# Mutating a minibinder against a PBP superfamily domain protein

The target is a PBP superfamily domain protein from Alteromonadales.

Target sequence: MLLPSPKKTWKVVCVVSTMALMNMSHAIADVAVVVHPTNDSTFDQGTIKKIFLGKTKSYTNGRSAILISANYSDPATEEFNSKVLGKSSSQVKAYWSKILFTGKGTPPQEMDSNAAVISSIASNPDAIGYLDASAVTSDVKVVATF

Starting binder sequence: SEEERKRLRFRLIHEIIGKTKFLKILIAEYPILKIMHREAEDGEEKEELRRMIKAYRKRMRELVREIREYIRQLRETYQQ

Backbone model:
């Protein structure tokens, strides 16, 4: 009866470790897009992008969207901006400055904490926001994770 | 209804906060533009700064009017 070789066992350990590290990194980086529990609209990444760039003012249910963002310095903000908007946070800030200057819309309201994001979404049926996925509570509905 | 008034309040508050934050930025930047314009020696640069100053003034006046109107509307939601 042959014992498993050390080389084969080591390769399996390395592969498992690599997969675990990649999964942990992905989970740590995840951003959740959240709405009020009563918001029955449909969402995909393209729709979320249009909403958070002010290119679409309303959800599919016809109600006007009120935009909430995580803190500018929050890693979740950088992650959302890069993955969903395809922009750096400084590019997003410049984009909205231009929109505000021309009077064409109102930017997401920046919150100081995850709790403030949750509270704002939970208090307002028309609000949509994002935050670190690990900070989500049952007070809000997750419609997408990135 | 009271629910519709609450939704309108949230919307008006959101608009007021966003516009007020932006107005504060313009107010802080405006005197810097005035100094830059006064000290500019290049005619093209000086003219560009003059156009920026004019646009800032126009936008600041608009923001004040918009904020005042939204505040008036917000007060009305509490009186009804």
């Amino acid at each position: 009866m042959l014992l498993p070789s050390p080389k084969k066992t080591w390769k399996v350990v390395c592969v498992v470790s690599t997969m675990a590290l990649m999964n942990m990194s992905h989970a740590i980086a995840d951003v959740a897009v959240v709405v009020h529990p009563t918001n029955d609209s449909t969402f995909d990444q393209g729709t979320i992008k249009k909403i958070f760039l002010g290119k679409t003012k309303s959800y599919t249910n016809g109600r006007s969207a009120i935009l909430i963002s995580a803190n500018y310095s929050d890693p979740a903000t950088e992650e959302f901006n890069s993955k969903v908007l395809g922009k750096s946070s400084s590019q997003v800030k410049a984009y909205w400055s231009k929109i505000l200057f021309t009077g064409k819309g109102t930017p997401p309201q920046e919150m100081d904490s995850n709790a403030a994001v949750i509270s704002s979404i939970a208090s307002n049926p028309d609000a949509i926001g994002y935050l670190d996925a690990s900070a989500v509570t049952s007070d809000v509905k997750v419609v997408a994770t990135f | 209804s009271e629910e519709e008034r609450k939704r309108l309040r949230f919307r008006l508050i959101h608009e007021i906060i966003g516009k007020t934050k932006f107005l504060k930025i313009l107010i802080a930047e405006y005197p810097i533009l005035k100094i830059m314009h006064r000290e500019a020696e290049d005619g093209e640069e000086k003219e560009e700064l003059r156009r920026m100053i004019k646009a800032y003034r126009k936008r600041m006046r608009e923001l004040v009017r918009e904020i005042r109107e939204y505040i008036r509307q917000l007060r009305e939601t509490y009186q009804q």

All structures and binding effects here come from computed models of the complex, and none is measured.

## 1. R to N at position 11

The complex with this mutant is likely far looser than with the starting design, our first reference. Binder R11, in helix 1, rests against target I66, whereas the N11 mutant cannot be placed reliably on the target. Asparagine may be too short to replace arginine's long aliphatic stem.

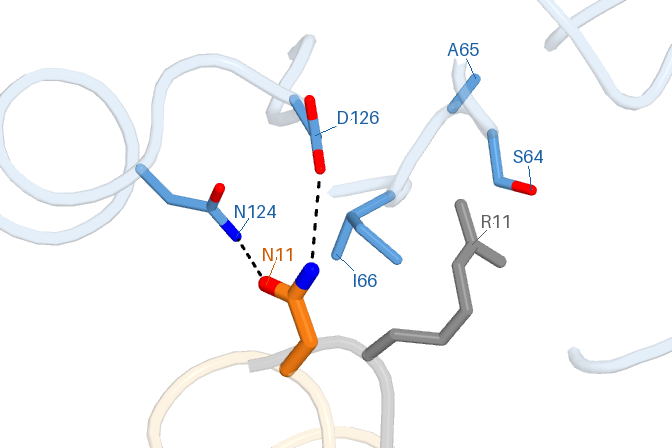
R (gray) to N (orange) at position 11, with target S64, A65, I66, N124 and D126 in blue. Here and below, any dashes link polar atoms that lie close in one sampled model; the description keeps to bonds found in a majority of the models.

## 2. G to A at position 18

This mutant is predicted to enhance affinity and becomes the reference. Binder G18 only grazes target T106, but A18 settles against target P107. Binder H14 also gains a hydrogen bond to the P107 backbone, and binder E4 a salt bridge with target R63. The added methyl plausibly fills a small gap while steadying the helix.

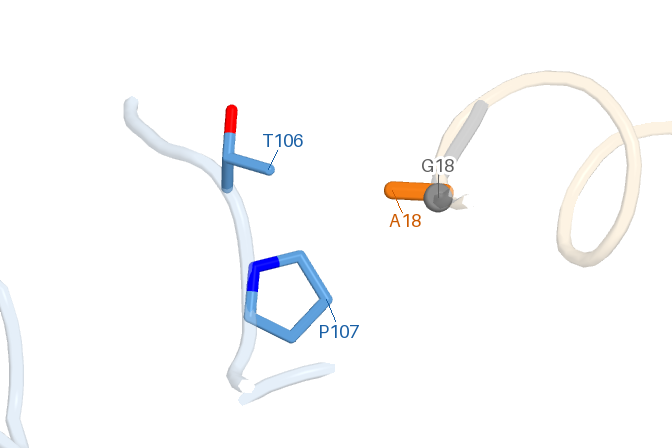
G to A at position 18, with target T106 and P107.

## 3. R to L at position 7 and Y to L at position 56

For predicted binding, this pair is highly detrimental. Binder L7 touches target N124 and P125 but lacks arginine's salt bridge to target D126. In helix 2, binder L56 scarcely reaches target F101, which tyrosine lay against. Binder H14 also loses target I66 and L67. Lost aromatic packing may matter, but neither mutation is tested alone.

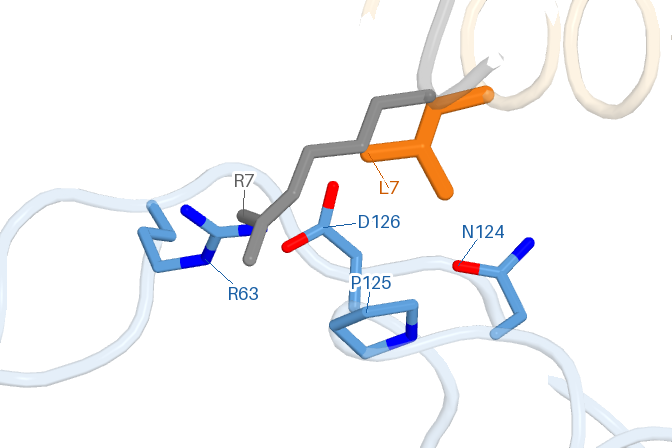
R to L at position 7, with target R63, N124, P125 and D126.

## 4. R to E at position 65

Against the reference, this mutant roughly ties on computed affinity and is not kept. Neither side chain at this helix 2 position makes lasting contact with the target, which probably explains why reversing the charge matters little.

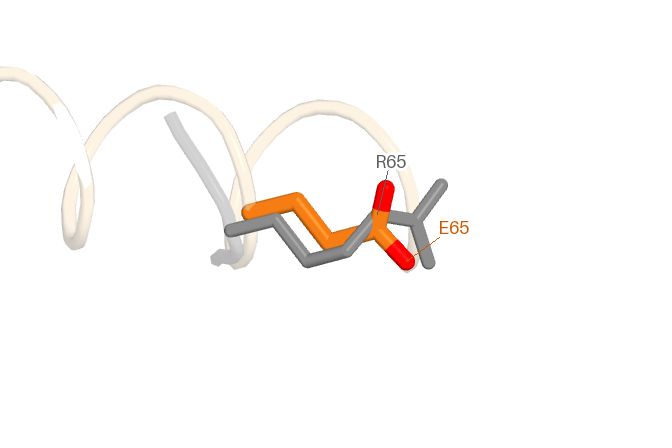
R to E at position 65, with no target residue near enough to draw.

## 5. I to R at position 17 and A to P at position 18

If these mutations are introduced, binding is expected to stay about the same, so the reference stands. Binder R17 only brushes target Q109, where isoleucine packed, while binder P18 still meets target P107. Binder R11 gains a hydrogen bond to the backbone of target S64, and binder H14 loses its bond to target P107. Gains and losses may cancel, even though proline usually strains a helix.

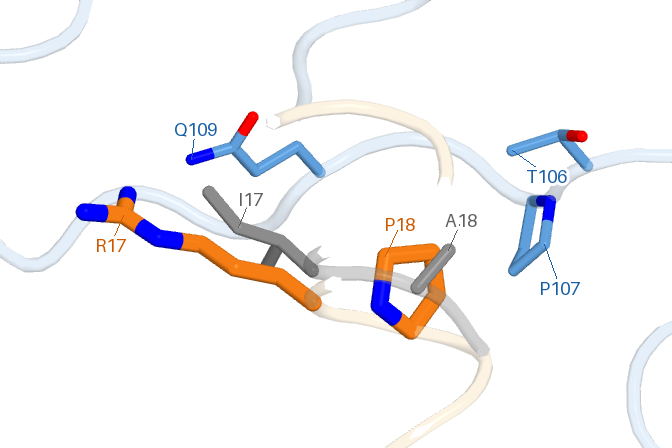
I to R at position 17 and A to P at position 18, with target T106, P107 and Q109.

## 6. R to W at position 7 and E to D at position 15

The predicted verdict is essentially unchanged binding, and neither mutation is kept. Binder W7 gives up the salt bridge to target D126 and lies against target S123, N124 and P125, so its broad ring may compensate. Binder D15 preserves glutamate's packing and hydrogen bond with target T106, suggesting that a shorter acid can serve.

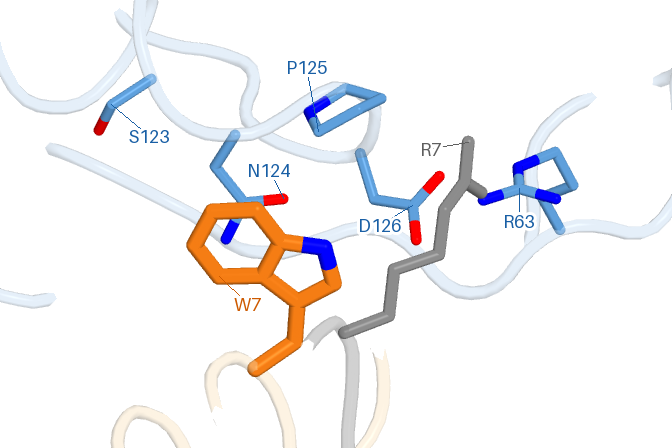
R to W at position 7, with target R63, S123, N124, P125 and D126.

## 7. H to T at position 14

The complex bearing this mutation is likely looser than the reference complex. Binder H14 touches target I66, T106 and Q109 and hydrogen-bonds to the backbone of target L67 and P107. Threonine retains only the I66 contact, presumably because it cannot span the strand and loop that histidine's polar ring bridges.

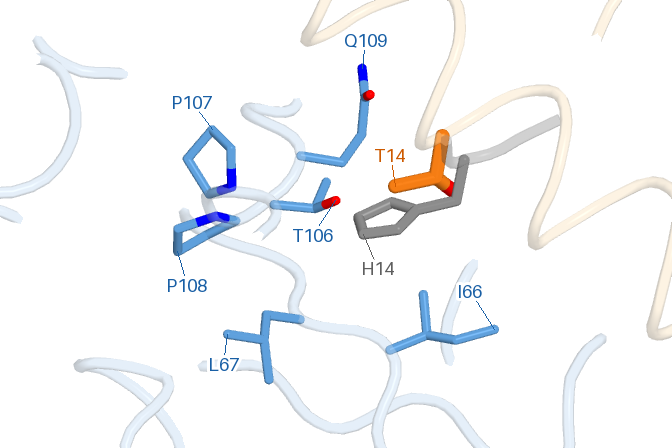
H to T at position 14, with target I66, L67, T106, P107, P108 and Q109.

## 8. E to I at position 15 and F to R at position 22

This mutant is predicted to lower affinity sharply. In the reference, binder E15 hydrogen-bonds to target T106, and binder F22 sits against target S97, L100 and F101. The mutant has no dependable bound arrangement. Isoleucine's side chain cannot hydrogen-bond, and arginine brings charge to a largely hydrophobic patch, so either or both could be responsible.

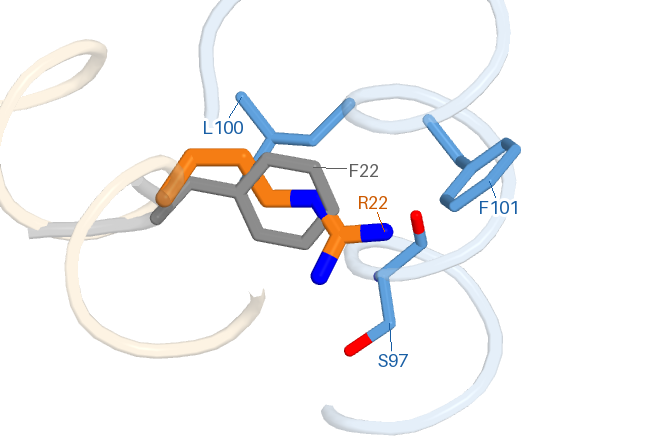
F to R at position 22, overlaid on the reference pose, with target S97, L100 and F101.

## 9. L to A at position 12 and I to E at position 25

As far as modelled binding goes, this pair is beneficial, and both mutations enter the reference. Neither helix 1 position holds a steady target contact before or after. The contacts therefore do not explain the gain, and neither mutation can be credited alone.

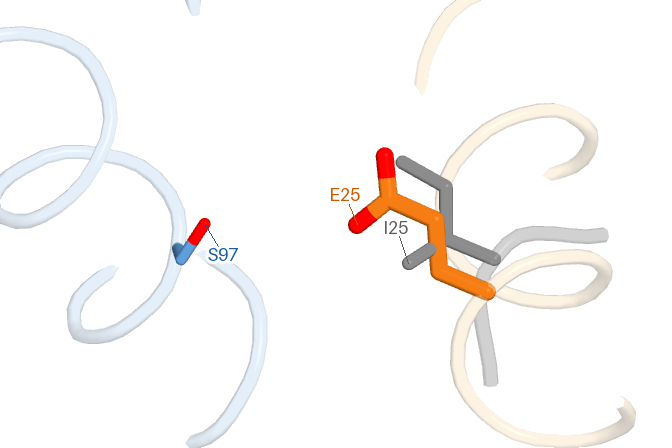
I to E at position 25, with target S97.

## 10. E to K at position 39

This mutant beats the reference on predicted affinity and replaces it. Position 39, late in helix 1, has no persistent target contact with either side chain. A change in the binder's overall electrostatics might contribute, but that is conjecture.

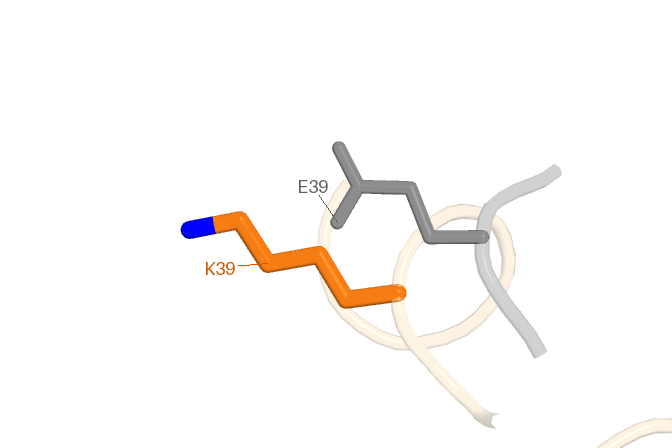
E to K at position 39, with no target residue close enough to show.

## 11. E to K at position 41

With this mutation, binding is expected to remain much the same, and E41 stays. Neither residue at this binder loop position engages the target steadily. The charge reversal favored at position 39 is evidently no general recipe.

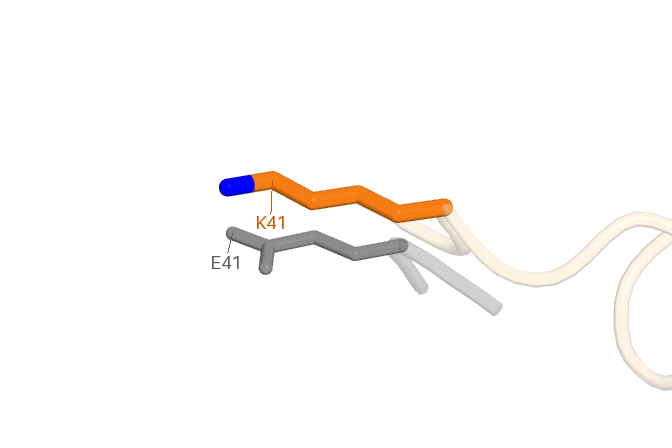
E to K at position 41, with no target residue within drawing range.

## 12. R to K at position 38

The computed verdict is little change in binding, so R38 stays. The swap conserves positive charge at a helix 1 position without regular target contact, which fits the outcome.

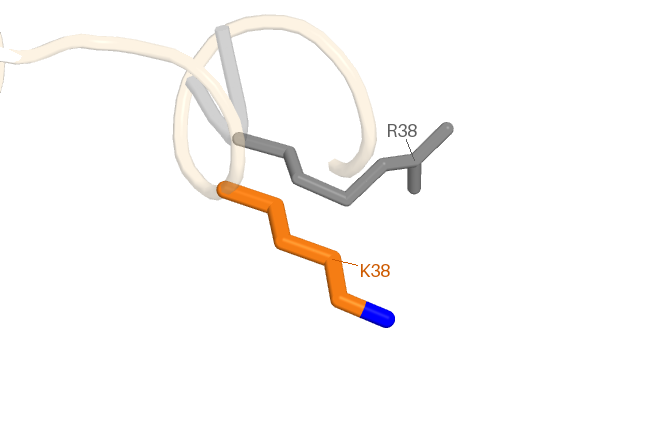
R to K at position 38, with no target residue near enough to appear.

## 13. A to W at position 55 and R to L at position 59

This mutant's complex is likely much looser than the reference's. Binder A55 and R59, in helix 2, both contact target F101, and R59 hydrogen-bonds to the backbone of target L100 and F101. The mutant yields no trustworthy placement. Tryptophan may crowd the site, and leucine cannot supply arginine's side-chain hydrogen bonds, but the two effects are not separated.

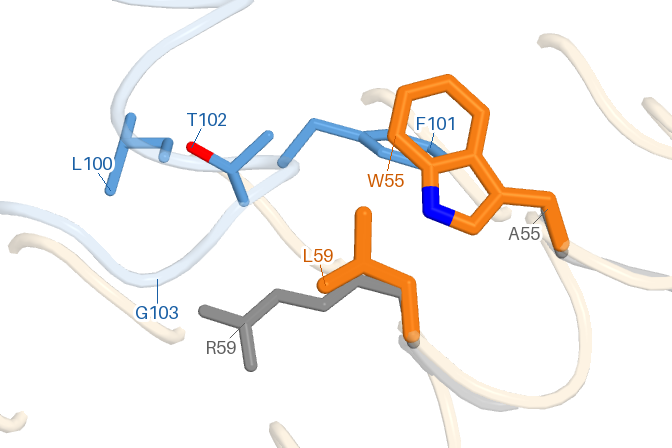
A to W at position 55 and R to L at position 59, overlaid on the reference pose, with target L100, F101, T102 and G103.

## 14. R to E at position 65

In the updated reference, this mutation is predicted to preserve affinity and is again left out. As in mutant 4, neither side chain has a consistent partner on the target.

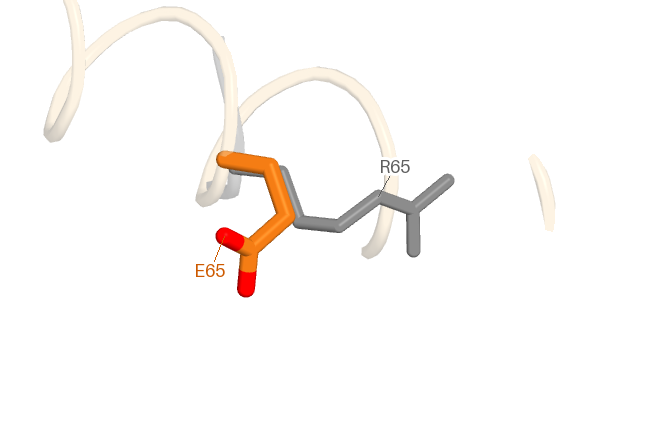
R to E at position 65, too far from the target for any of its residues to be drawn.

## 15. R to E at position 51

For predicted binding, this mutation is neutral and is not adopted. Position 51 lies about a helical turn from binder A55, yet neither arginine nor glutamate keeps contact with the target, which may be why either charge is tolerated.

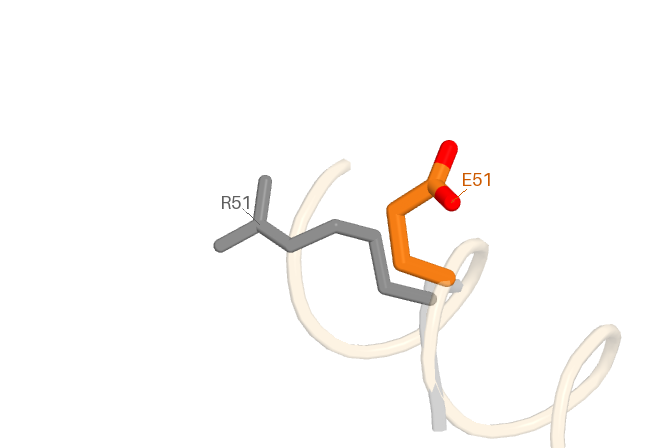
R to E at position 51, with no target residue close enough to include.

## 16. F to H at position 22

Against the reference, this mutant loses heavily on computed affinity. Binder F22 contacts target S97, L100 and F101, whereas H22 keeps only L100. Binder H14 also loses its hydrogen bond to target P107, and binder A18 its packing there. A smaller, more polar ring seems to suit this patch poorly, consistent with the loss in mutant 8, which carried arginine here.

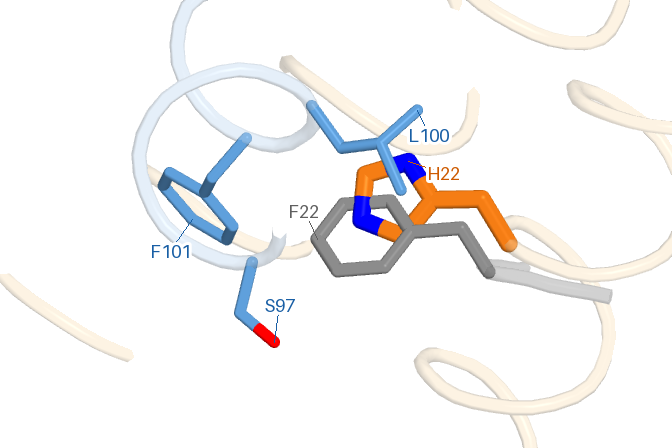
F to H at position 22, with target S97, L100 and F101.

## 17. A to P at position 28 and R to E at position 65

If both mutations are made, predicted binding stays about level, and the reference is retained. Neither position contacts the target steadily before or after. Proline could disturb helix 1, but no net penalty appears.

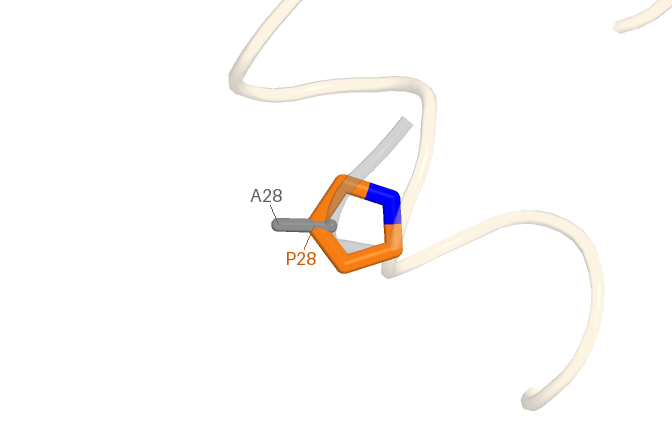
A to P at position 28, with no target residue near enough to show.

## 18. E to H at position 15

The predicted verdict is greatly reduced binding. Like glutamate, binder H15 touches and hydrogen-bonds to target T106, so the local contacts do not explain the drop. However, binder R11 loses its packing against target I66 and its hydrogen bond to the backbone of target A65. Replacing an acid with a ring may shift how helix 1 sits.

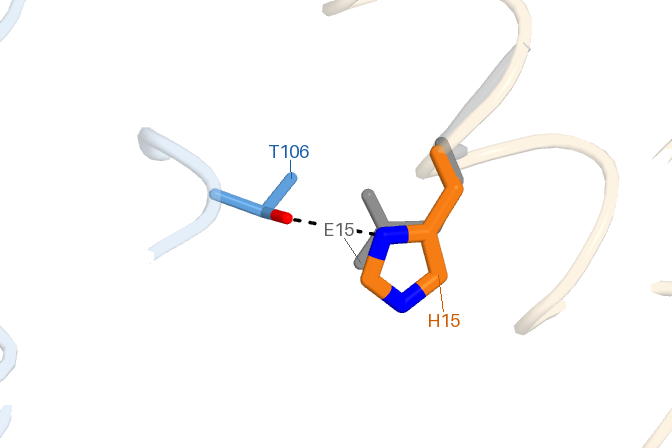
E to H at position 15, with the reference overlaid on the mutant's pose, beside target T106.

## What this target wants from a binder

The best design is mutant 10, with a confidently modelled interface and far better predicted binding than the start. It carries L to A at position 12, G to A at position 18, I to E at position 25 and E to K at position 39.

Final binder sequence: SEEERKRLRFRAIHEIIAKTKFLKELIAEYPILKIMHRKAEDGEEKEELRRMIKAYRKRMRELVREIREYIRQLRETYQQ

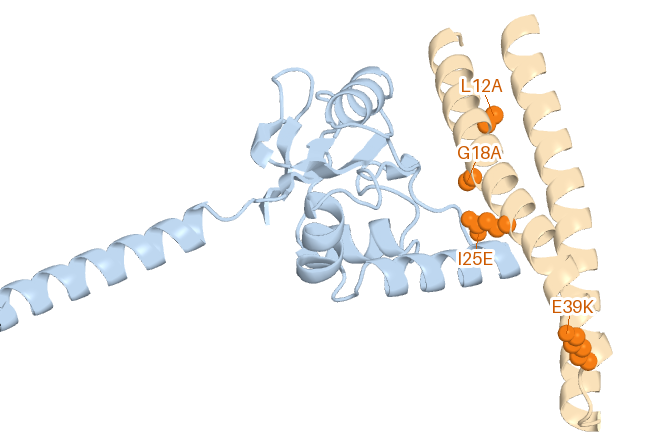
The final complex, with the target pale blue, the binder pale orange and side chains that differ from the start as orange spheres.

Along binder helix 1, the predictions favor a long arginine at 11 against target A65 and I66, and histidine at 14 bridging target I66 and the loop around P107. They also favor an acid at 15 beside target T106 and a compact nonpolar residue at 18 against target P107. Binder F10 meets target S123 and N124 but is untested.

Around target L100 and F101, the predictions favor a hydrophobic ring at binder position 22. Binder L26, small A55, aromatic Y56 and hydrogen-bonding R59 complete this patch, although L26 is untested and the others change only in pairs.

Outside these contacts, the models tolerate several charge swaps and favor binder K39 and the pair A12 and E25, for unclear reasons. They argue against short replacements at 11 or 14, histidine at 15, glycine at 18, polar residues at 22, and combinations that disturb helix 2's hold on target F101.